Interviewer: The target is a cellulose binding domain-containing protein from uncultured Acetatifactor sp., with this sequence: MVTAKVVTSWESGGATYFQYDLTLSNETDTRQDGWTIRLTFSSDITLQNGWNGNYEVNGNVLTISSMDYNAKIEKGGSVDDVGFVIQTDADCTLGN

The starting antibody Fv, numbered sequentially along each chain, is: VH: EVKLLESGPGLVQPSQTLSLTCTVSGFPSENAVISWVRQPPGKGLEWIAAIFFMDHARYNSALKSRLSINRDTSKSQVFLKMNSLQTEDTAIYFCTRLTRFRGFGYWGPGTMVTVSS VL: DIQMTQSPPSLSASLGDKVTITCQASQDIDKFLAWYQQKPGKAPRQLIRYASTLSLGTPSRFSGSGSGRDFSFSISNVASEDIASYYCLQYDDDPTFGAGTKLEIK

Predicted starting complex, target first:
């Protein structure tokens, strides 16, 4: 299960920024080995920085995939140190 | 291993400026949200400031006019300044790391600041 | 700002009792609430994060529950090492602490 939440937002130089943190929990009966997350926003985004993941942007879609060191998530375990900063329109929201 | 260590002047006089340093190790400091929390003797905990990515800063609304927070990522240090000190600013000042899902998970041991004539 | 109302301000308990501390937020904070134990002269130690998740090293006799605005923290089988002050923290927005609860043993 993936949960993404805004940490903070701000404006600088006429642009709007959001910082997100994510938590990934393995609620299955087996160890997960490698993960990929796709986040769809209500408008196009620009990635400013991302950590503890491999990040790709295609318009309004941010794809995040595991690093070697956090690819394995034991049964009942979680990865909760993944996060990023994006530049957006002021009204930009994370969709379902 | 995540470690946070505060340093400061100990004793300062009213109206002076407090300068505190938090030295961070065990994680990339440029990606960390570092916060300051204080506790006056015999009283509760009070969040005072945090520094976010791209040096975006947030401050306790009651103290905002007297505070500034900055970082030097090359030294893995975060700095807090508080102007116009009063005796009510006497407290232990803690440096802590803030994350969305853990809150304040890691704390320094704190540094005592006494504001007295 | 989000205000946290923590109750009670102090507790007196016997060894082996169960005690409960509550925090109420001035607005919905989802599960972004943590509980801290602080002994005199020490930094706070996080016991519970995300309302109900035990932090690493927290004994199972500690528990937390709640979401939204109403949160509870309990200690089962109170021991002498539990003499401390306890604080809730909301971190949904700019962080704010409850006023604290001092636990004493009779």
């Amino acid at each position: 299960m993936v949960t993404a939440k805004v940490v903070t937002s701000w404006e600088s130089g006429g642009a709007t920024y959001f910082q997100y943190d994510l938590t990934l929990s393995n609620e299955t009966d087996t160890r997960q080995d490698g993960w990929t997350i796709r986040l769809t926003f209500s408008s196009d985004i620009t990635l400013q920085n991302g950590w503890n993941g491999n990040y790709e942007v295609n318009g309004n879609v941010l794809t995040i995939s595991s690093m070697d060191y956090n690819a394995k998530i034991e049964k009942g375990g979680s990865v909760d140190d993944v996060g990023f900063v994006i530049q957006t329109d002021a009204d930009c929201t994370l969709g379902n | 291993e995540v470690k946070l260590l505060e340093s400061g002047p100990g004793l300062v006089q009213p109206s002076q400026t407090l300068s505190l340093t938090c030295t961070v190790s065990g994680f990339p400091s440029e990606n960390a949200v570092i916060s300051w929390v204080r506790q006056p003797p015999g009283k509760g905990l009070e969040w005072i400031a945090a520094i976010f990515f791209m040096d975006h800063a947030r401050y306790n609304s009651a103290l905002k006019s007297r505070l500034s927070i900055n970082r030097d990522t090359s030294k893995s240090q975060v700095f807090l300044k508080m102007n116009s000190l009063q005796t009510e600013d006497t407290a232990i000042y803690f440096c802590t790391r803030l994350t969305r899902f853990r809150g304040f998970g890691y704390w320094g041991p704190g540094t005592m600041v006494t504001v007295s004539s | 700002d989000i205000q946290m109302t923590q109750s009670p301000p102090s507790l007196s308990a016997s060894l082996g009792d169960k005690v409960t501390i509550t925090c109420q937020a001035s607005q919905d904070i989802d599960k972004f609430l943590a509980w801290y134990q602080q002994k005199p002269g020490k930094a706070p130690r996080q016991l519970i994060r995300y309302a109900s998740t035990l932090s690493l090293g927290t004994p199972s006799r500690f528990s937390g529950s709640g979401s939204g605005r109403d949160f509870s923290f309990s200690i089962s089988n109170v021991a002498s090492e539990d003499i401390a002050s306890y604080y809730c923290l909301q971190y949904d927005d700019d962080p704010t602490f409850g006023a604290g609860t001092k636990l004493e043993i009779k």

Designer: Every structure and outcome here is a prediction, and no binder has been made or tested.

Interviewer: With H: and L: marking the heavy and light chains, and target residues unprefixed, how does H:Phe53→Leu with H:Leu98→Phe fare?

Designer: It ranks far higher than the start and becomes the running best. In CDR-H2, H:Phe53 lay against Asn49 and Val85. Leucine keeps Val85, trades Asn49 for Trp51 and Gln19, and hydrogen-bonds to Gln19 through its backbone. In CDR-H3, position 98 goes from no stable contact to touching Val7, while H:Met54 gains Gln48. Better nonpolar packing at either position could contribute.

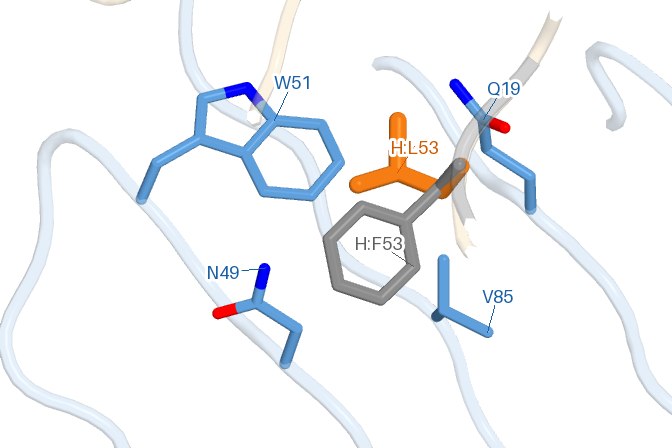
H:Phe53→Leu beside Gln19, Asn49, Trp51 and Val85, with the old side chain gray, the new one orange and target residues blue. These views use one predicted model apiece and draw its polar contacts as dashes; a bond that most other predictions lack is treated as absent in the text.

Interviewer: What about H:Phe101→Ile with L:Phe32→Asn?

Designer: That candidate ranks far lower. H:Phe101 in CDR-H3 covers the strand residues Thr3, Lys5, Asp21, Leu22 and Thr23, and L:Phe32 in CDR-L1 rests against Lys5. With both rings gone, no reliable binding pose emerges, and I can't apportion the loss.

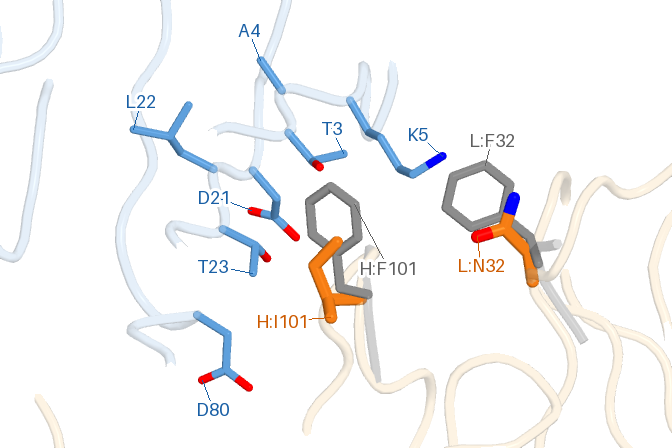
H:Phe101→Ile and L:Phe32→Asn near Thr3, Lys5, Asp21, Thr23 and Asp80.

Interviewer: And H:Phe52→Val with H:Arg100→Tyr?

Designer: Far lower than the running best. H:Phe52 in CDR-H2 sits on Val7 and Thr8, whereas valine makes no lasting contact. Tyrosine at 100 in CDR-H3 keeps Val7 and Asp21, but loses arginine's Lys5 contact and its hydrogen bonds to Val6 and Asp21. The binder shifts, gaining Tyr69, Asp80 and Asp81 contacts while H:Leu53 and H:Met54 lose some of theirs.

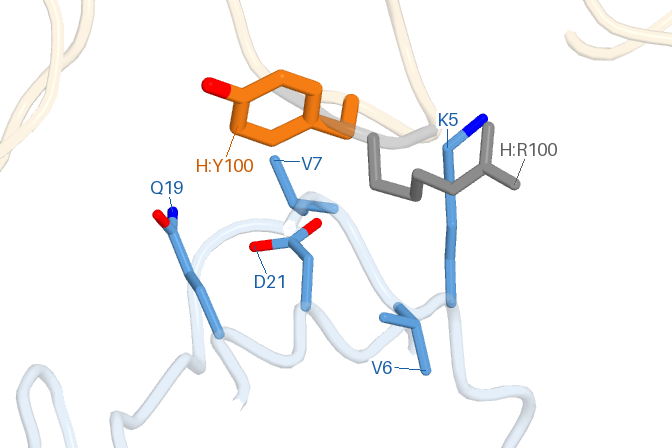
H:Arg100→Tyr with Lys5, Val6, Val7, Gln19 and Asp21.

Interviewer: How does H:Phe52→Thr do alongside H:His56→Met?

Designer: It also ranks far lower. The original CDR-H2 rings flank Thr8, with H:Phe52 reaching Val7 and H:His56 reaching Trp10. The replacements may cover that strand poorly, but their placement is too uncertain to tell.

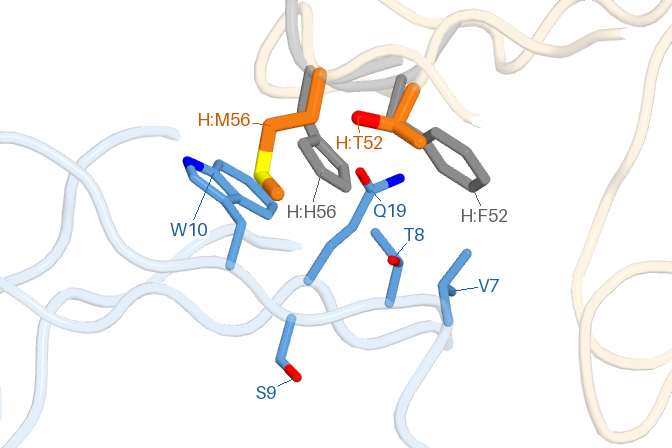
H:Phe52→Thr and H:His56→Met, laid onto the earlier pose, near Val7, Thr8 and Trp10.

Interviewer: Suppose the only substitution is H:Phe101→Met.

Designer: The candidate ranks far lower, and the complex has no dependable pose. Methionine is hydrophobic too, so that property alone seems insufficient to replace the ring lying across Thr3, Lys5 and the Asp21 strand.

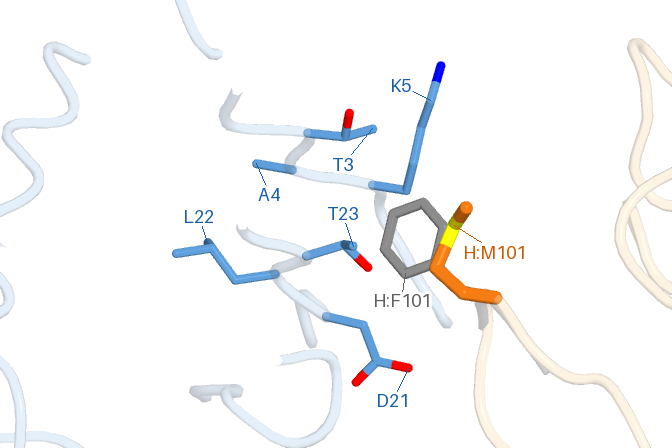
H:Phe101→Met among Thr3, Lys5, Asp21, Leu22 and Thr23.

Interviewer: What happens with H:Phe52→Pro and H:Phe101→Trp?

Designer: Together they rank far lower, leaving the binder's position unresolved. Proline removes the ring over Val7 and Thr8 and constrains the backbone, while tryptophan may crowd the patch around Lys5 and Thr23. Either could be responsible.

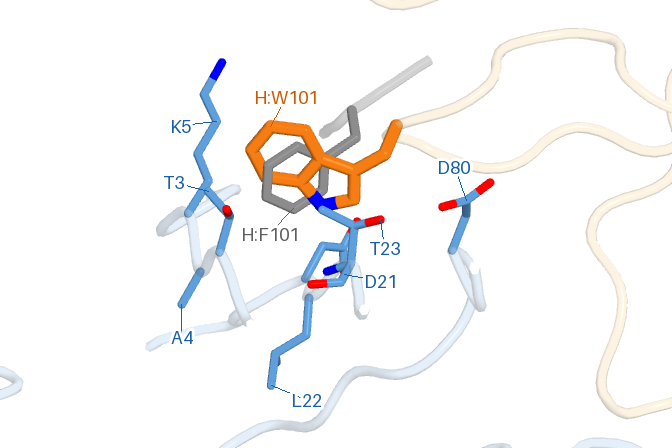
H:Phe101→Trp near Thr3, Lys5, Asp21, Thr23 and Asp80.

Interviewer: Where does H:Phe98→Ile with L:Phe32→Leu land?

Designer: Much lower in the ranking. Leucine still touches Lys5, but isoleucine loses Val7. Although H:Arg100 gains a hydrogen bond to Val7's backbone, H:Leu53 lets go of Gln19 and H:His56 of Thr8. One or both rings may help seat the neighboring loops.

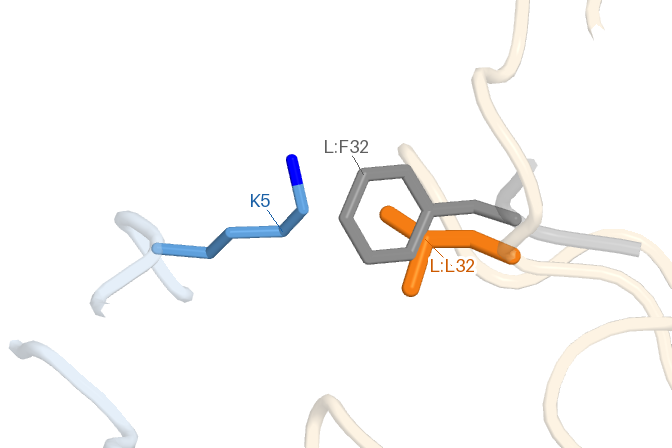
L:Phe32→Leu next to Lys5.

Interviewer: What does the reversal H:Leu53→Phe do on its own?

Designer: It ranks lower. Phenylalanine returns to Asn49 and Val85 and gives up packing against Gln19 and Trp51, while H:Met54 loses Gln48. The backbone hydrogen bond to Gln19 survives, so leucine's advantage probably lies in how the smaller side chain fits beside Trp51.

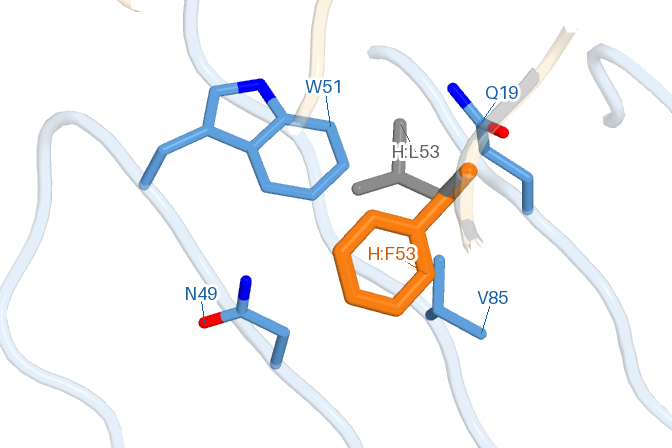
H:Leu53→Phe with Gln19, Asn49, Trp51 and Val85.

Interviewer: And H:Phe101→Tyr?

Designer: Adding just that hydroxyl makes the candidate rank far lower. Tyrosine keeps Thr3, Lys5 and Thr23 but loses Asp21 and Leu22. I infer that the longer, polar-tipped ring can't settle where phenylalanine does.

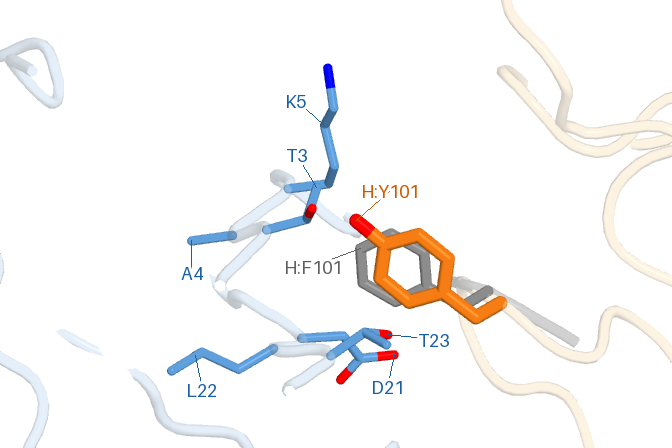
H:Phe101→Tyr among Thr3, Lys5, Asp21, Leu22 and Thr23.

Interviewer: How about H:Leu53→Ala with H:Phe101→Gln?

Designer: This pair ranks about level with the running best, which stays in place. Alanine retains Trp51 and the backbone bond to Gln19, and H:Met54 takes over Val85 while leaving Tyr17. Glutamine touches only Thr23, but hydrogen-bonds to it. H:His56 loses Thr8, and the framework residue L:Arg49 loses its salt bridge to Asp80. The new hydrogen bond may compensate somewhat, but the contacts don't really explain the tie.

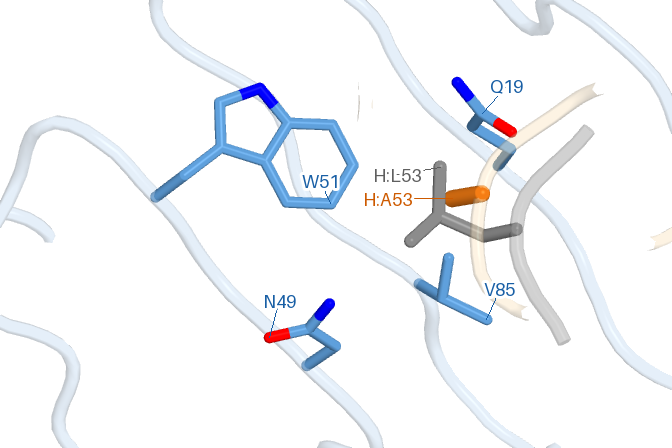
H:Leu53→Ala beside Gln19, Asn49, Trp51 and Val85.

Interviewer: What is the effect of H:His56→Met alone?

Designer: The candidate ranks far lower. Methionine keeps Trp10 but not Thr8, and H:Leu53 loses Trp51, Val85 and its bond to Gln19. Histidine's compact, polar ring seems to suit Thr8 and help position the rest of CDR-H2.

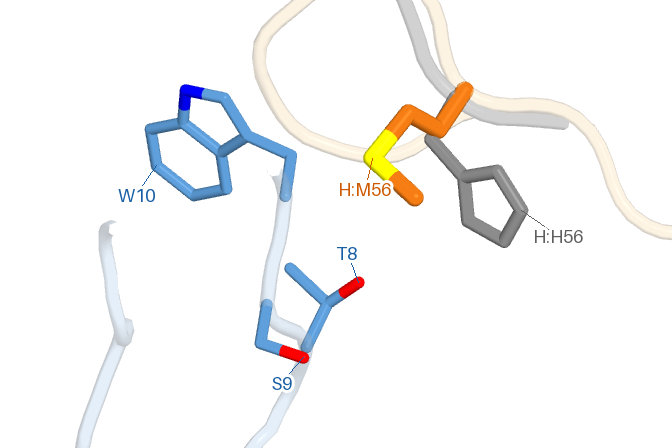
H:His56→Met, with the old binder laid onto the new pose, near Thr8, Ser9 and Trp10.

Interviewer: Now take H:Thr99→Trp with L:Leu33→Phe.

Designer: That ranks higher, and both substitutions enter the running best. In CDR-H3, threonine only grazed Asp21, whereas the larger tryptophan rests against Asp81 in a target loop. H:Arg102 adds packing to its salt bridge with Asp80, and H:His56 gains a hydrogen bond to Thr8. Position 33 in CDR-L1 has no stable target contact before or after. Tryptophan is the more visible explanation, but phenylalanine could help indirectly.

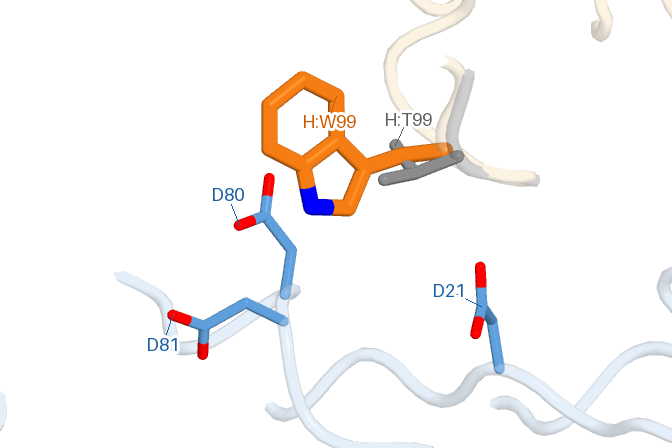
H:Thr99→Trp with Asp21, Asp80 and Asp81.

Interviewer: What comes of H:Met54→Trp with H:Arg102→Asn?

Designer: It ranks far lower than the updated running best, and no trustworthy pose is found. Flexible H:Met54 fits among Trp10, Tyr17 and Gln48, where tryptophan may be too bulky. Asparagine also removes the positive charge that pairs with Asp80. The two effects can't be separated.

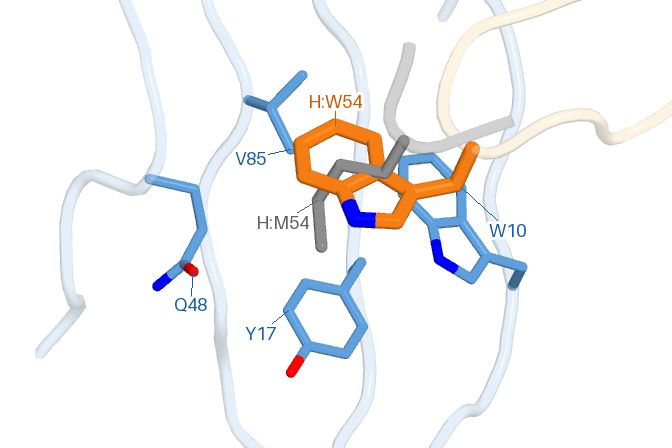
H:Met54→Trp near Trp10, Tyr17, Gln48 and Val85.

Interviewer: And H:Phe52→Ile by itself?

Designer: Far lower, with no settled pose. Like valine, threonine and proline, isoleucine lacks the flat ring that covers Val7 and Thr8. Here there is no second substitution to blame, which suggests that ring matters.

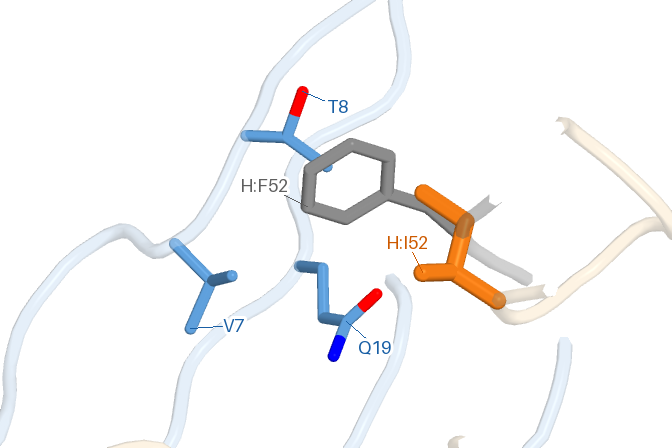
H:Phe52→Ile beside Val7, Thr8 and Gln19.

Interviewer: How does H:Arg100→Gly fare?

Designer: It ranks higher and becomes the running best. Glycine gives up arginine's packing on Lys5, Val7 and Asp21 and its bond to Val6, but keeps the backbone hydrogen bond to Asp21. H:Phe101 adds Ala4, H:Arg102 forms a salt bridge with Asp81, and H:Leu53 swaps Gln19 for Asn49. Removing bulk, or a positive charge near Lys5, may let CDR-H3 settle better.

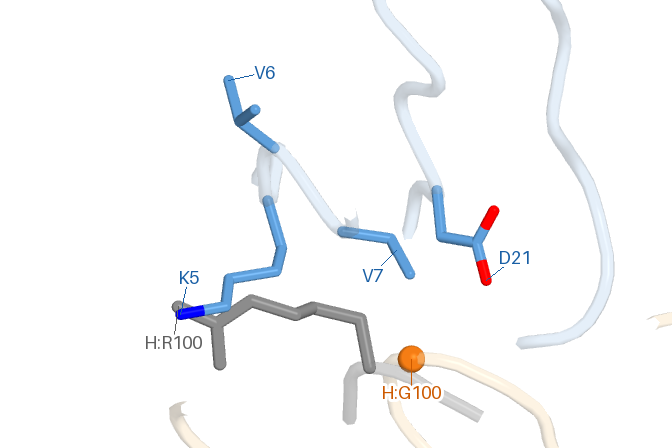
H:Arg100→Gly with Lys5, Val6, Val7 and Asp21.

Interviewer: Which design is best overall?

Designer: That one, which ranks far higher than the start and has a confidently predicted interface. It carries H:Phe53→Leu, H:Leu98→Phe, H:Thr99→Trp, H:Arg100→Gly and L:Leu33→Phe, and its sequence is: VH: EVKLLESGPGLVQPSQTLSLTCTVSGFPSENAVISWVRQPPGKGLEWIAAIFLMDHARYNSALKSRLSINRDTSKSQVFLKMNSLQTEDTAIYFCTRFWGFRGFGYWGPGTMVTVSS VL: DIQMTQSPPSLSASLGDKVTITCQASQDIDKFFAWYQQKPGKAPRQLIRYASTLSLGTPSRFSGSGSGRDFSFSISNVASEDIASYYCLQYDDDPTFGAGTKLEIK

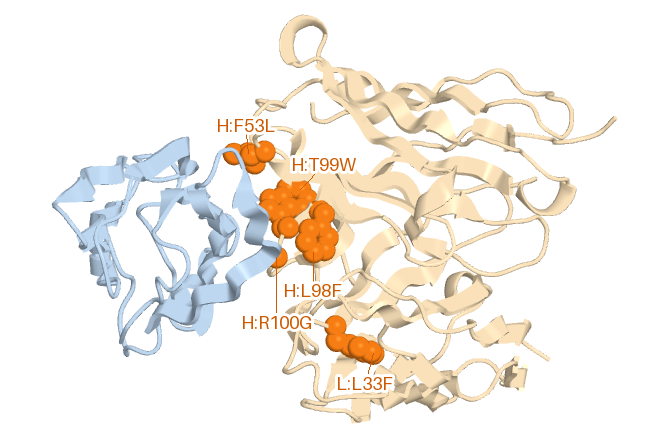
The whole final complex, with the target pale blue, the binder pale orange and side chains that differ from the start as orange spheres.

Interviewer: So what does this target want from a binder?

Designer: The predictions favor close-fitting side chains across its strands. In CDR-H2, that means H:Phe52 over Val7 and Thr8, H:His56 at Thr8 and Trp10, and leucine rather than phenylalanine at H:53, beside Trp51 and Val85. H:Met54 sits among Trp10, Tyr17 and Gln48, though its contribution is never isolated.

In CDR-H3, they favor glycine at H:100, with its backbone bonded to Asp21, and H:Phe101 across the patch from Thr3 to Thr23. Glutamine there holds level when paired with H:Ala53, so a ring isn't the only option.

Charges are complementary in the best model: H:Arg102 meets Asp80 and Asp81, with H:Trp99 alongside, L:Arg49 meets Asp80, and L:Asp92 meets Lys5 next to L:Phe32. The predictions argue most clearly against giving up the ring at H:52, putting methionine at H:56, or putting methionine or tyrosine at H:101.